# Shaping a minibinder against a Marinobacter peroxiredoxin

We begin with a 68-residue minibinder that lays two helices and a loop against a largely hydrophobic surface of our target, a peroxiredoxin from Marinobacter.

Here is the target: MMRKAIGENVSLAGLININDQPVSIPQDGKYTHLQFRRFAGCPVCNLHLQSFFRREDELKANNVHEVIVFHASKRSMLESVIDVPFDLIADPSRTLYKNFGVESSWKALFSCDVVKKAIKGIRKFGVKPPQSLEAELGLPADFLLDETGNILAVNYGTHADDQWSVDDVLGLLPARKSL

And here is the starting binder: MSEEEREDRRIDREIVYYIVDRLMRIYRELRYALDHGRLSLPNLTEQDLKNMRKQIDSLIDYAENDLA

Computed backbone of the complex, before any changes:
Amino acid sequence: MMRKAIGENVSLAGLININDQPVSIPQDGKYTHLQFRRFAGCPVCNLHLQSFFRREDELKANNVHEVIVFHASKRSMLESVIDVPFDLIADPSRTLYKNFGVESSWKALFSCDVVKKAIKGIRKFGVKPPQSLEAELGLPADFLLDETGNILAVNYGTHADDQWSVDDVLGLLPARKSL
Amino acid sequence: MSEEEREDRRIDREIVYYIVDRLMRIYRELRYALDHGRLSLPNLTEQDLKNMRKQIDSLIDYAENDLA
């Protein structure tokens, strides 16, 4: 329900990714890019994941841990989300979404930018329809956390394609410390 | 227009019709909710529904006129 703000602390233990491996946030020595995406099989989401996979080496070089939450079951994600070397988290009940104030809205799909991306994504990945109206109207969100879990930046998306690029994430990282 | 371009337009037209179909289903559900006083959707107004319908009609026009 309540949105998170810059400076709030996030600590998530006990997360399990879709490969049944434990995930914890934060991690020593790493920034965390915590992404909330829409349903599994969403073509806009798969295009976005692909763009991050192509630039995996840049994210690693900057100590960015990618954690991506989907409004979907583990089974649905294994079937419909592209294979990437990131921590993919199933949240079919939207428990994490609610804790972070990530909402659904009719505005998710009614934007020219979203339609353009949907055409491109459907050509490349096909479609798998969402299982509910809430899933179909899901909005993305992005959080950047420091090594101790403090929120450095946040974006609550206003439509389905309102999500950070790799350039956005890298540009939000603090300047490296000088002596 | 090349045969490849004609086939690409046909594929894109089918995709746009699929998108229109999904958006029309959502529009009808939201229209029903507004007309029957189900105000659980935040800030949905009559003007919002009119704007949604206009966007859907624009996509149909695009499919029929630009991707024909």
């Amino acid at each position: 329900m309540m949105r998170k703000a810059i400076g709030e602390n996030v600590s998530l233990a006990g997360l399990i990714n879709i490969n049944d491996q434990p995930v914890s946030i934060p991690q020593d020595g790493k920034y965390t890019h915590l992404q909330f995406r829409r349903f599994a099989g969403c073509p806009v989401c798969n295009l976005h994941l692909q763009s991050f996979f192509r630039r995996e080496d840049e994210l690693k070089a900057n100590n960015v841990h990618e954690v991506i939450v989907f409004h979907a079951s583990k089974r649905s994600m294994l079937e419909s989300v592209i294979d990437v070397p990131f921590d993919l988290i199933a949240d079919p009940s939207r428990t994490l979404y609610k804790n972070f104030g990530v909402e659904s809205s009719w505005k998710a799909l009614f934007s020219c930018d979203v339609v353009k991306k949907a055409i491109k994504g459907i050509r490349k990945f096909g479609v798998k329809p969402p299982q509910s109206l809430e899933a179909e109207l899901g909005l993305p969100a992005d959080f950047l956390l420091d090594e101790t879990g403090n929120i450095l930046a946040v974006n609550y998306g206003t439509h389905a394609d309102d999500q950070w690029s790799v350039d956005d994430v890298l540009g939000l990282l603090p300047a490296r410390k000088s002596l | 227009m090349s045969e490849e371009e004609r086939e690409d337009r046909r594929i894109d037209r089918e995709i746009v019709y699929y998108i229109v179909d999904r958006l029309m289903r959502i529009y009808r559900e939201l229209r029903y909710a507004l007309d029957h006083g189900r105000l659980s959707l935040p800030n949905l107004t009559e003007q919002d529904l009119k704007n949604m319908r206009k966007q859907i009609d624009s996509l149909i026009d695009y499919a029929e006129n630009d991707l024909a």

Follow the binder's first helix. D8 and D12 form salt bridges with target R123, and I15, V16, Y18 and I19 cover the patch around target I119 and I122. Farther along, R22 and R25 pair with target E136, while L23 and I26 meet target F110. The loop and second helix gather around target W106, F110 and V115.

Structures and outcomes alike are computed, so each effect comes from comparing predictions rather than measurements. Every substitution is in the binder, and each mutant is built on and compared with the best design so far, which we call the template.

## 1. R25F

As a result of R25F, predicted affinity is neither gained nor lost. The first-helix arginine gives up its salt bridge to target E136, and the phenylalanine finds no lasting partner. That bridge appears dispensable, perhaps because binder R22 also pairs with the same glutamate. We keep R25.

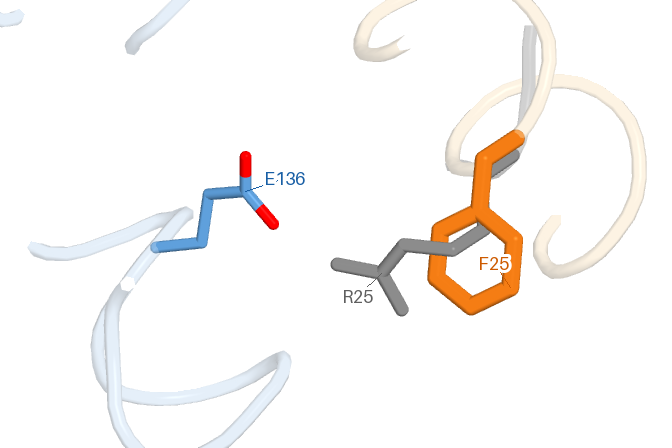
R25F beside target E136, with the old side chain in gray, the new one in orange and the target in blue. Throughout, dashed lines are the polar contacts of just the one model drawn; only those that persist from model to model count as bonds in the text.

## 2. L23H

Predicted binding by the L23H mutant surpasses that of the template. Leucine at this first-helix position rests against target L109 and F110, and so does histidine, so these contacts alone do not explain the gain. Histidine does offer a compact ring that can both pack and form hydrogen bonds, which may suit this spot. H23 enters the template.

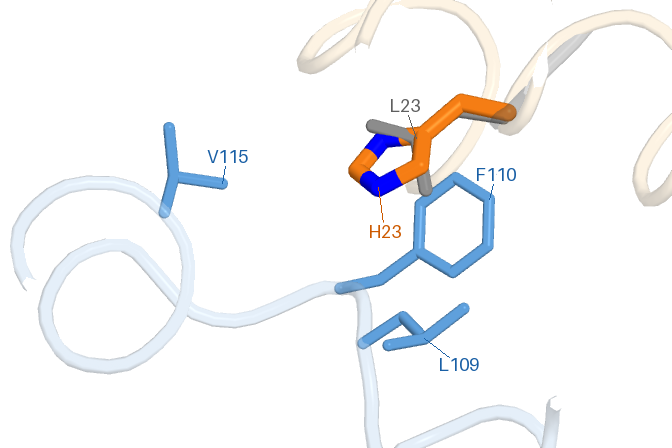
L23H with target L109, F110 and V115.

## 3. I26V

With I26V, we likely have a binder on par with the template. Isoleucine reaches from the first helix to target F110, L133, E136 and L137. Valine, one carbon smaller, keeps L133 and E136, loses the others and picks up target L109. The new contact may offset the lost ones. I26 stays.

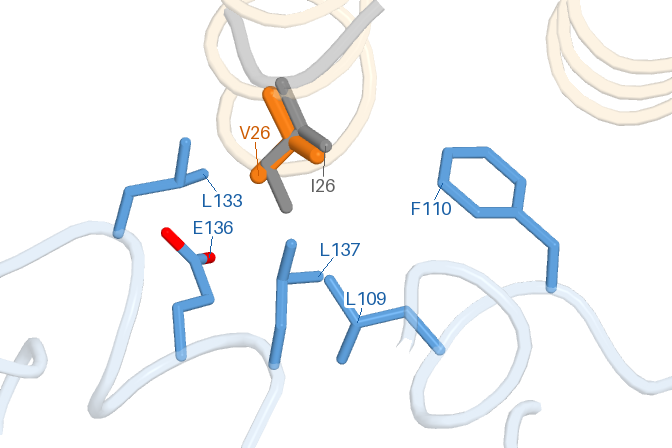
I26V among target L109, F110, L133, E136 and L137.

## 4. D8N

A quick look at D8N: it seems neutral for modelled binding. Early in the first helix, aspartate holds target R123 through a salt bridge and a backbone hydrogen bond, whereas uncharged asparagine only grazes it. Elsewhere, binder L41 settles against target S104. Binder D12 may be enough of a partner for the target's arginine. We keep D8.

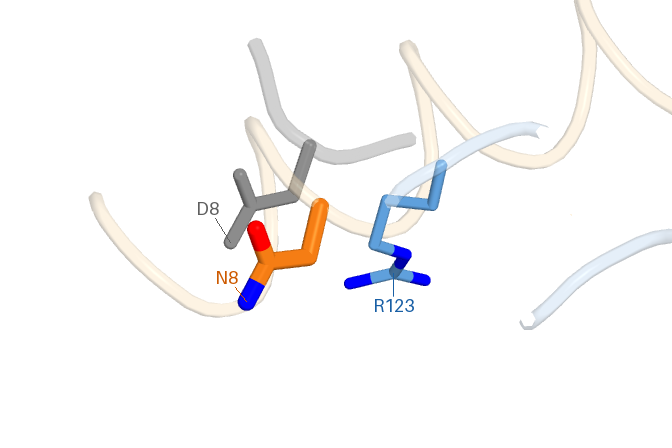
D8N next to target R123.

## 5. Q55F

Q55F is expected to improve binding greatly. Glutamine on the second helix touches only target F110. Phenylalanine keeps that contact and extends across target S111, C112 and V115. The likely reason is that a broad, nonpolar ring covers a mostly hydrophobic patch that a polar amide serves poorly. We carry F55 forward.

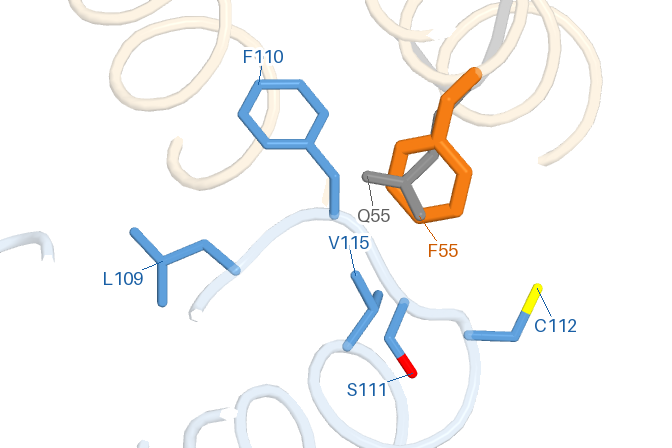
Q55F with target L109, F110, S111, C112 and V115.

## 6. F55I

As a result of F55I, a great deal of predicted affinity is lost. Isoleucine still meets target F110 but no longer reaches S111, C112 or V115. So hydrophobicity alone seems insufficient: a shorter side chain, branched close to the backbone, does not cover what the ring covers. F55 remains.

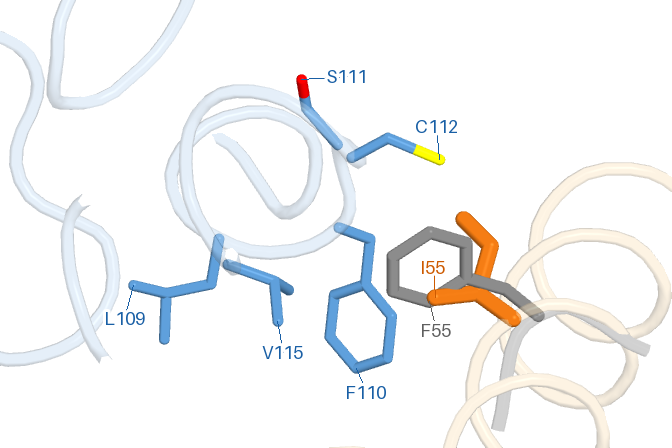
F55I with target L109, F110, S111, C112 and V115.

## 7. L41F

Computed binding by the L41F mutant resembles that of the template. In the binder's loop, leucine just brushes target S104, while phenylalanine lies against target S104, S105 and L137. Notice that broader contact need not bring a benefit, perhaps because small polar serines offer a ring little hydrophobic surface. We retain L41.

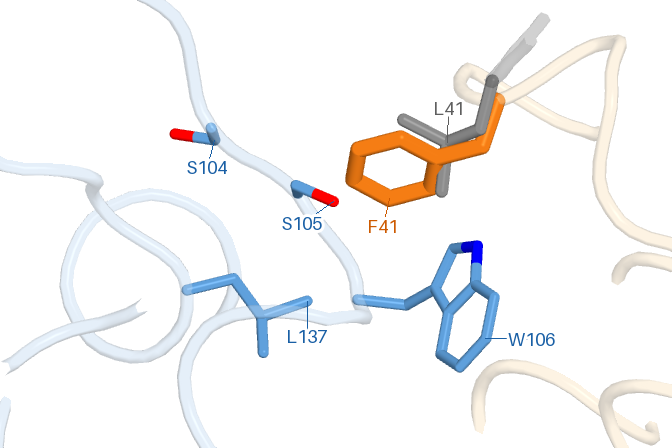
L41F near target S104, S105, W106 and L137.

## 8. R22F

R22F gives what is predicted to be a poorer binder than the template. The salt bridge from the first helix to target E136 gives way to a ring lying against target L109 and E136, and binder L30 gains contact with target L137. That packing apparently cannot repay the lost charge pairing. Recall that the same swap is tolerated at binder position 25, which suggests R22 is the more important arginine. It stays.

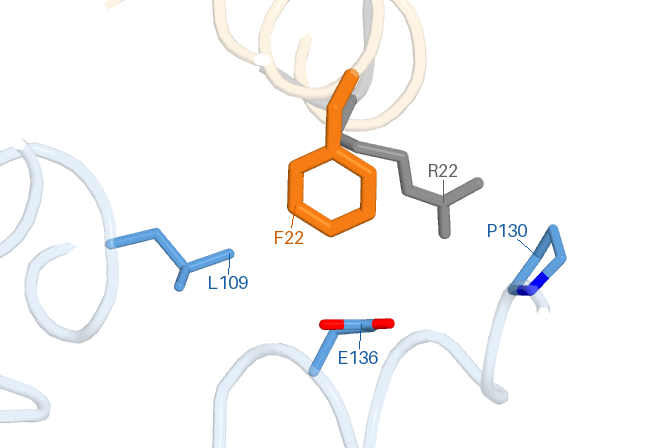
R22F with target L109, P130 and E136.

## 9. I11Q and F55K

A quick look at I11Q with F55K: the pair seems to hurt modelled binding badly. On the first helix, isoleucine leans on target R123, which glutamine hardly reaches. On the second, lysine contacts target F110 and hydrogen-bonds to its backbone, but abandons target S111, C112 and V115.

Binder H23 also loses the hydrogen bond it makes in the template to the backbone of target L109, while binder L30 gains target L137. Given F55I, losing the ring is a plausible main cause, though we cannot separate the two substitutions. Neither is kept.

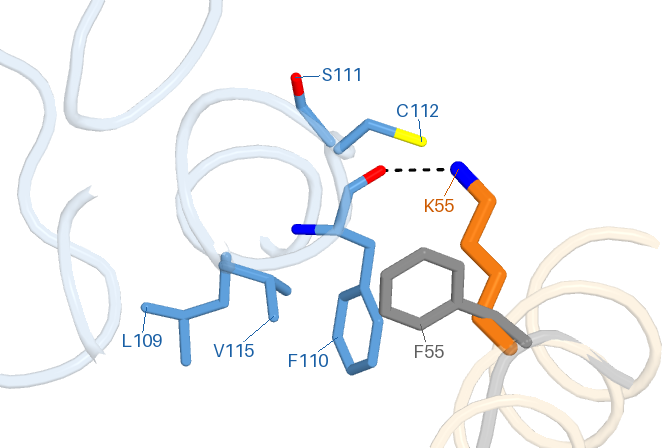
F55K with target L109, F110, S111, C112 and V115.

## 10. L44H and N51Y

Together, L44H and N51Y are expected to improve binding. In the loop, leucine rests on target W106, and histidine keeps only a glancing touch. On the second helix, asparagine has no stable target contact, while tyrosine settles against that same tryptophan. Contact between aromatic rings may more than replace what the leucine supplies, but neither substitution is tested alone, so the credit belongs to the pair. Both join the template.

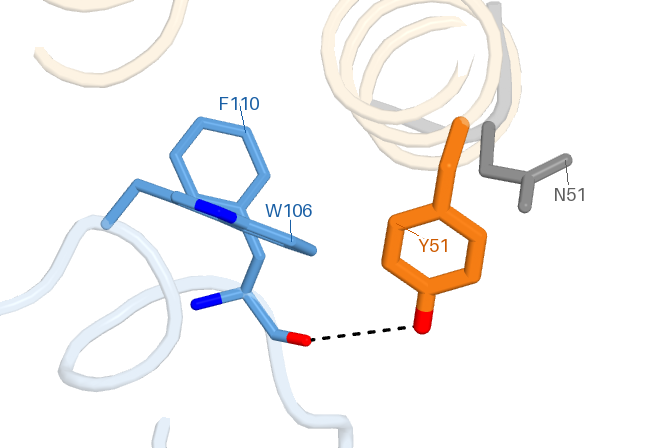
N51Y beside target W106 and F110.

## 11. H23W

As a result of H23W, predicted affinity falls. Like histidine, tryptophan contacts target L109 and F110 and hydrogen-bonds to the L109 backbone. The difference appears a helical turn away, where binder I26 loses target F110. We can infer that the bulkier ring may disturb its neighbour's packing, and that the hydrogen bond alone does not make a good fit. We keep H23.

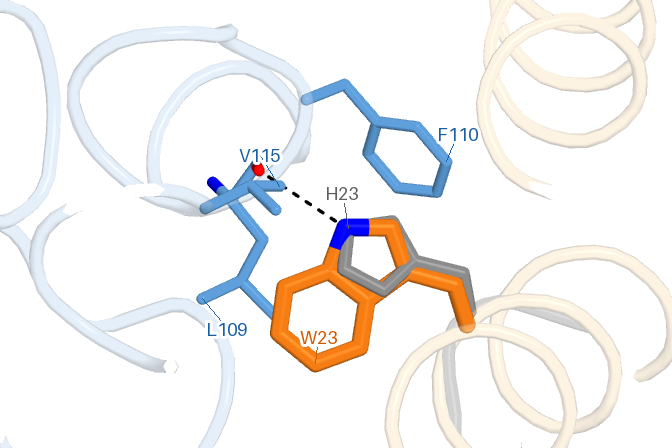
H23W with target L109, F110 and V115.

## 12. R25I

Modelled binding by the R25I mutant is much like that of the template. In this template the arginine already lacks a persistent target contact, and isoleucine makes none either. Together with R25F, this suggests that position 25 contributes little to the interface. The template is unchanged.

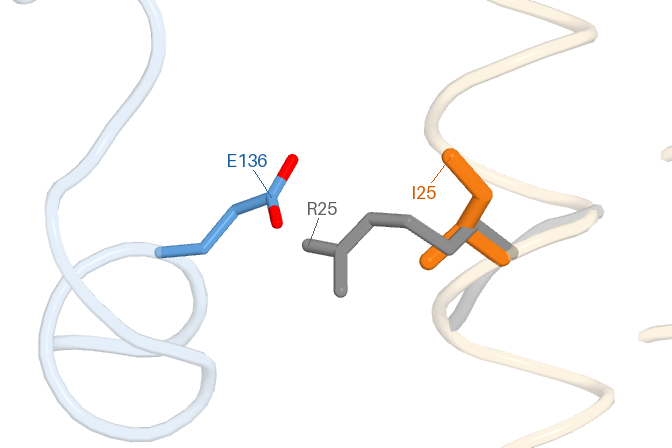
R25I shown with target E136.

## 13. E29M

E29M gives a binder predicted to be level with the template. Glutamate on the first helix only skims target L133, whereas methionine nestles against it. A nonpolar side chain is a reasonable match for leucine, but this contact may be too peripheral to matter. E29 stays.

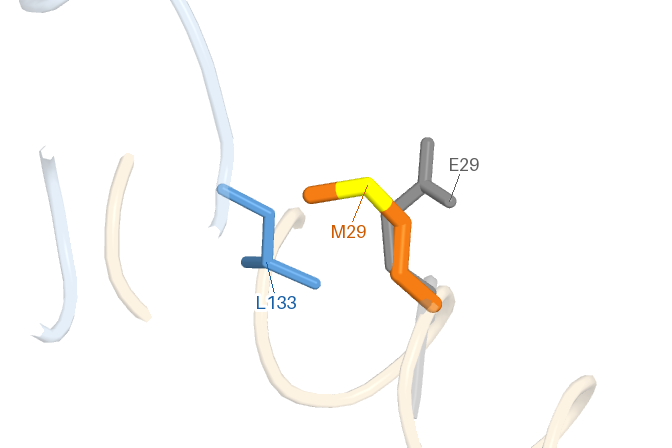
E29M next to target L133.

## 14. F55L

A quick look at F55L: it seems to hurt predicted binding. Leucine holds on to target F110 and S111 but falls short of C112 and V115. Binder I19 gains target A118 and I119, and binder Y51 gains target F110, yet these additions apparently do not compensate. Again, the reach of the ring seems to matter, and we retain F55.

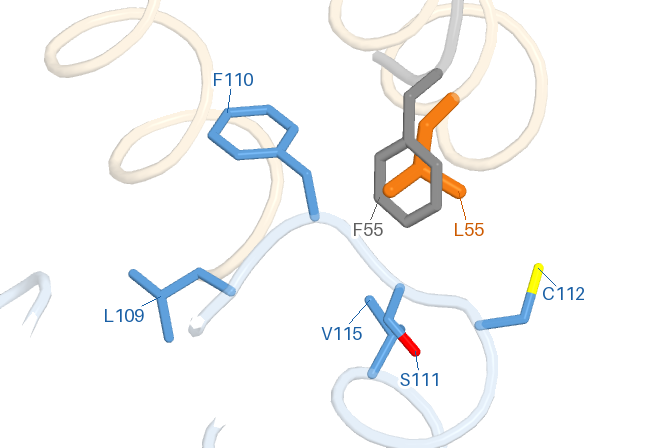
F55L with target L109, F110, S111, C112 and V115.

## 15. D8E

D8E is expected to leave binding as it is. Glutamate keeps the negative charge but loses both the salt bridge and the backbone hydrogen bond to target R123, and binder I11 also parts from that arginine. As with D8N, these contacts seem to be expendable. D8 remains in the template.

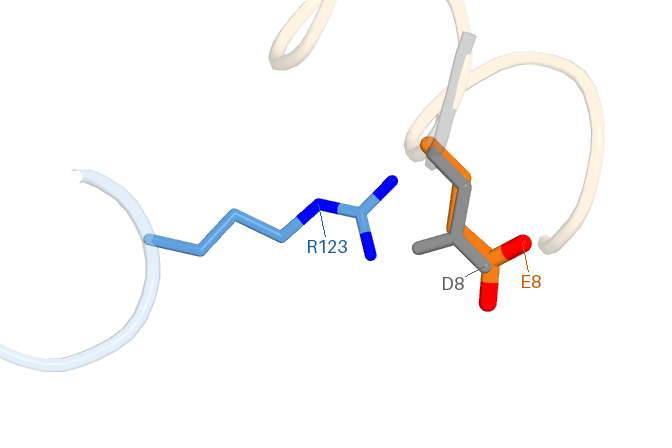
D8E next to target R123.

## What this target wants

The best design overall is mutant 10, which carries L23H, L44H, N51Y and Q55F. It is predicted to bind far better than our starting design, and its interface is modelled with confidence.

Here is its sequence: MSEEEREDRRIDREIVYYIVDRHMRIYRELRYALDHGRLSLPNHTEQDLKYMRKFIDSLIDYAENDLA

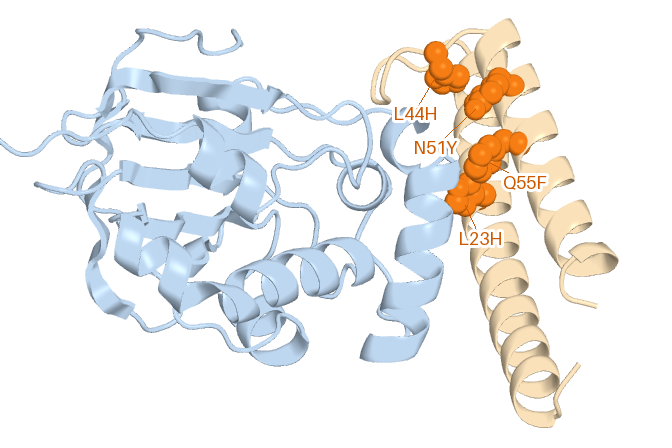
The final complex, with the target in pale blue, the binder in pale orange and the side chains that differ from the start as orange spheres.

The predictions favor, above all, phenylalanine at binder position 55, spread across target F110, S111, C112 and V115. At position 23 they favor histidine, a compact ring that packs while hydrogen-bonding to the backbone of target L109. They also favor arginine at 22, opposite target E136, and the pair of H44 and Y51, with the tyrosine against target W106.

Around these, the modelled interface rests on hydrophobic contacts that these mutants leave untested. Binder I15, V16, Y18 and I19 cover the region of target I119 and I122, and binder M52, I56 and L59 line target W106, F110 and V115. Binder positions 8, 25, 26, 29 and 41 accept the substitutions tried with little predicted effect.

The predictions argue against smaller aliphatic or polar side chains at binder position 55, a ring as bulky as tryptophan at 23, and trading the salt bridge at 22 for aromatic packing.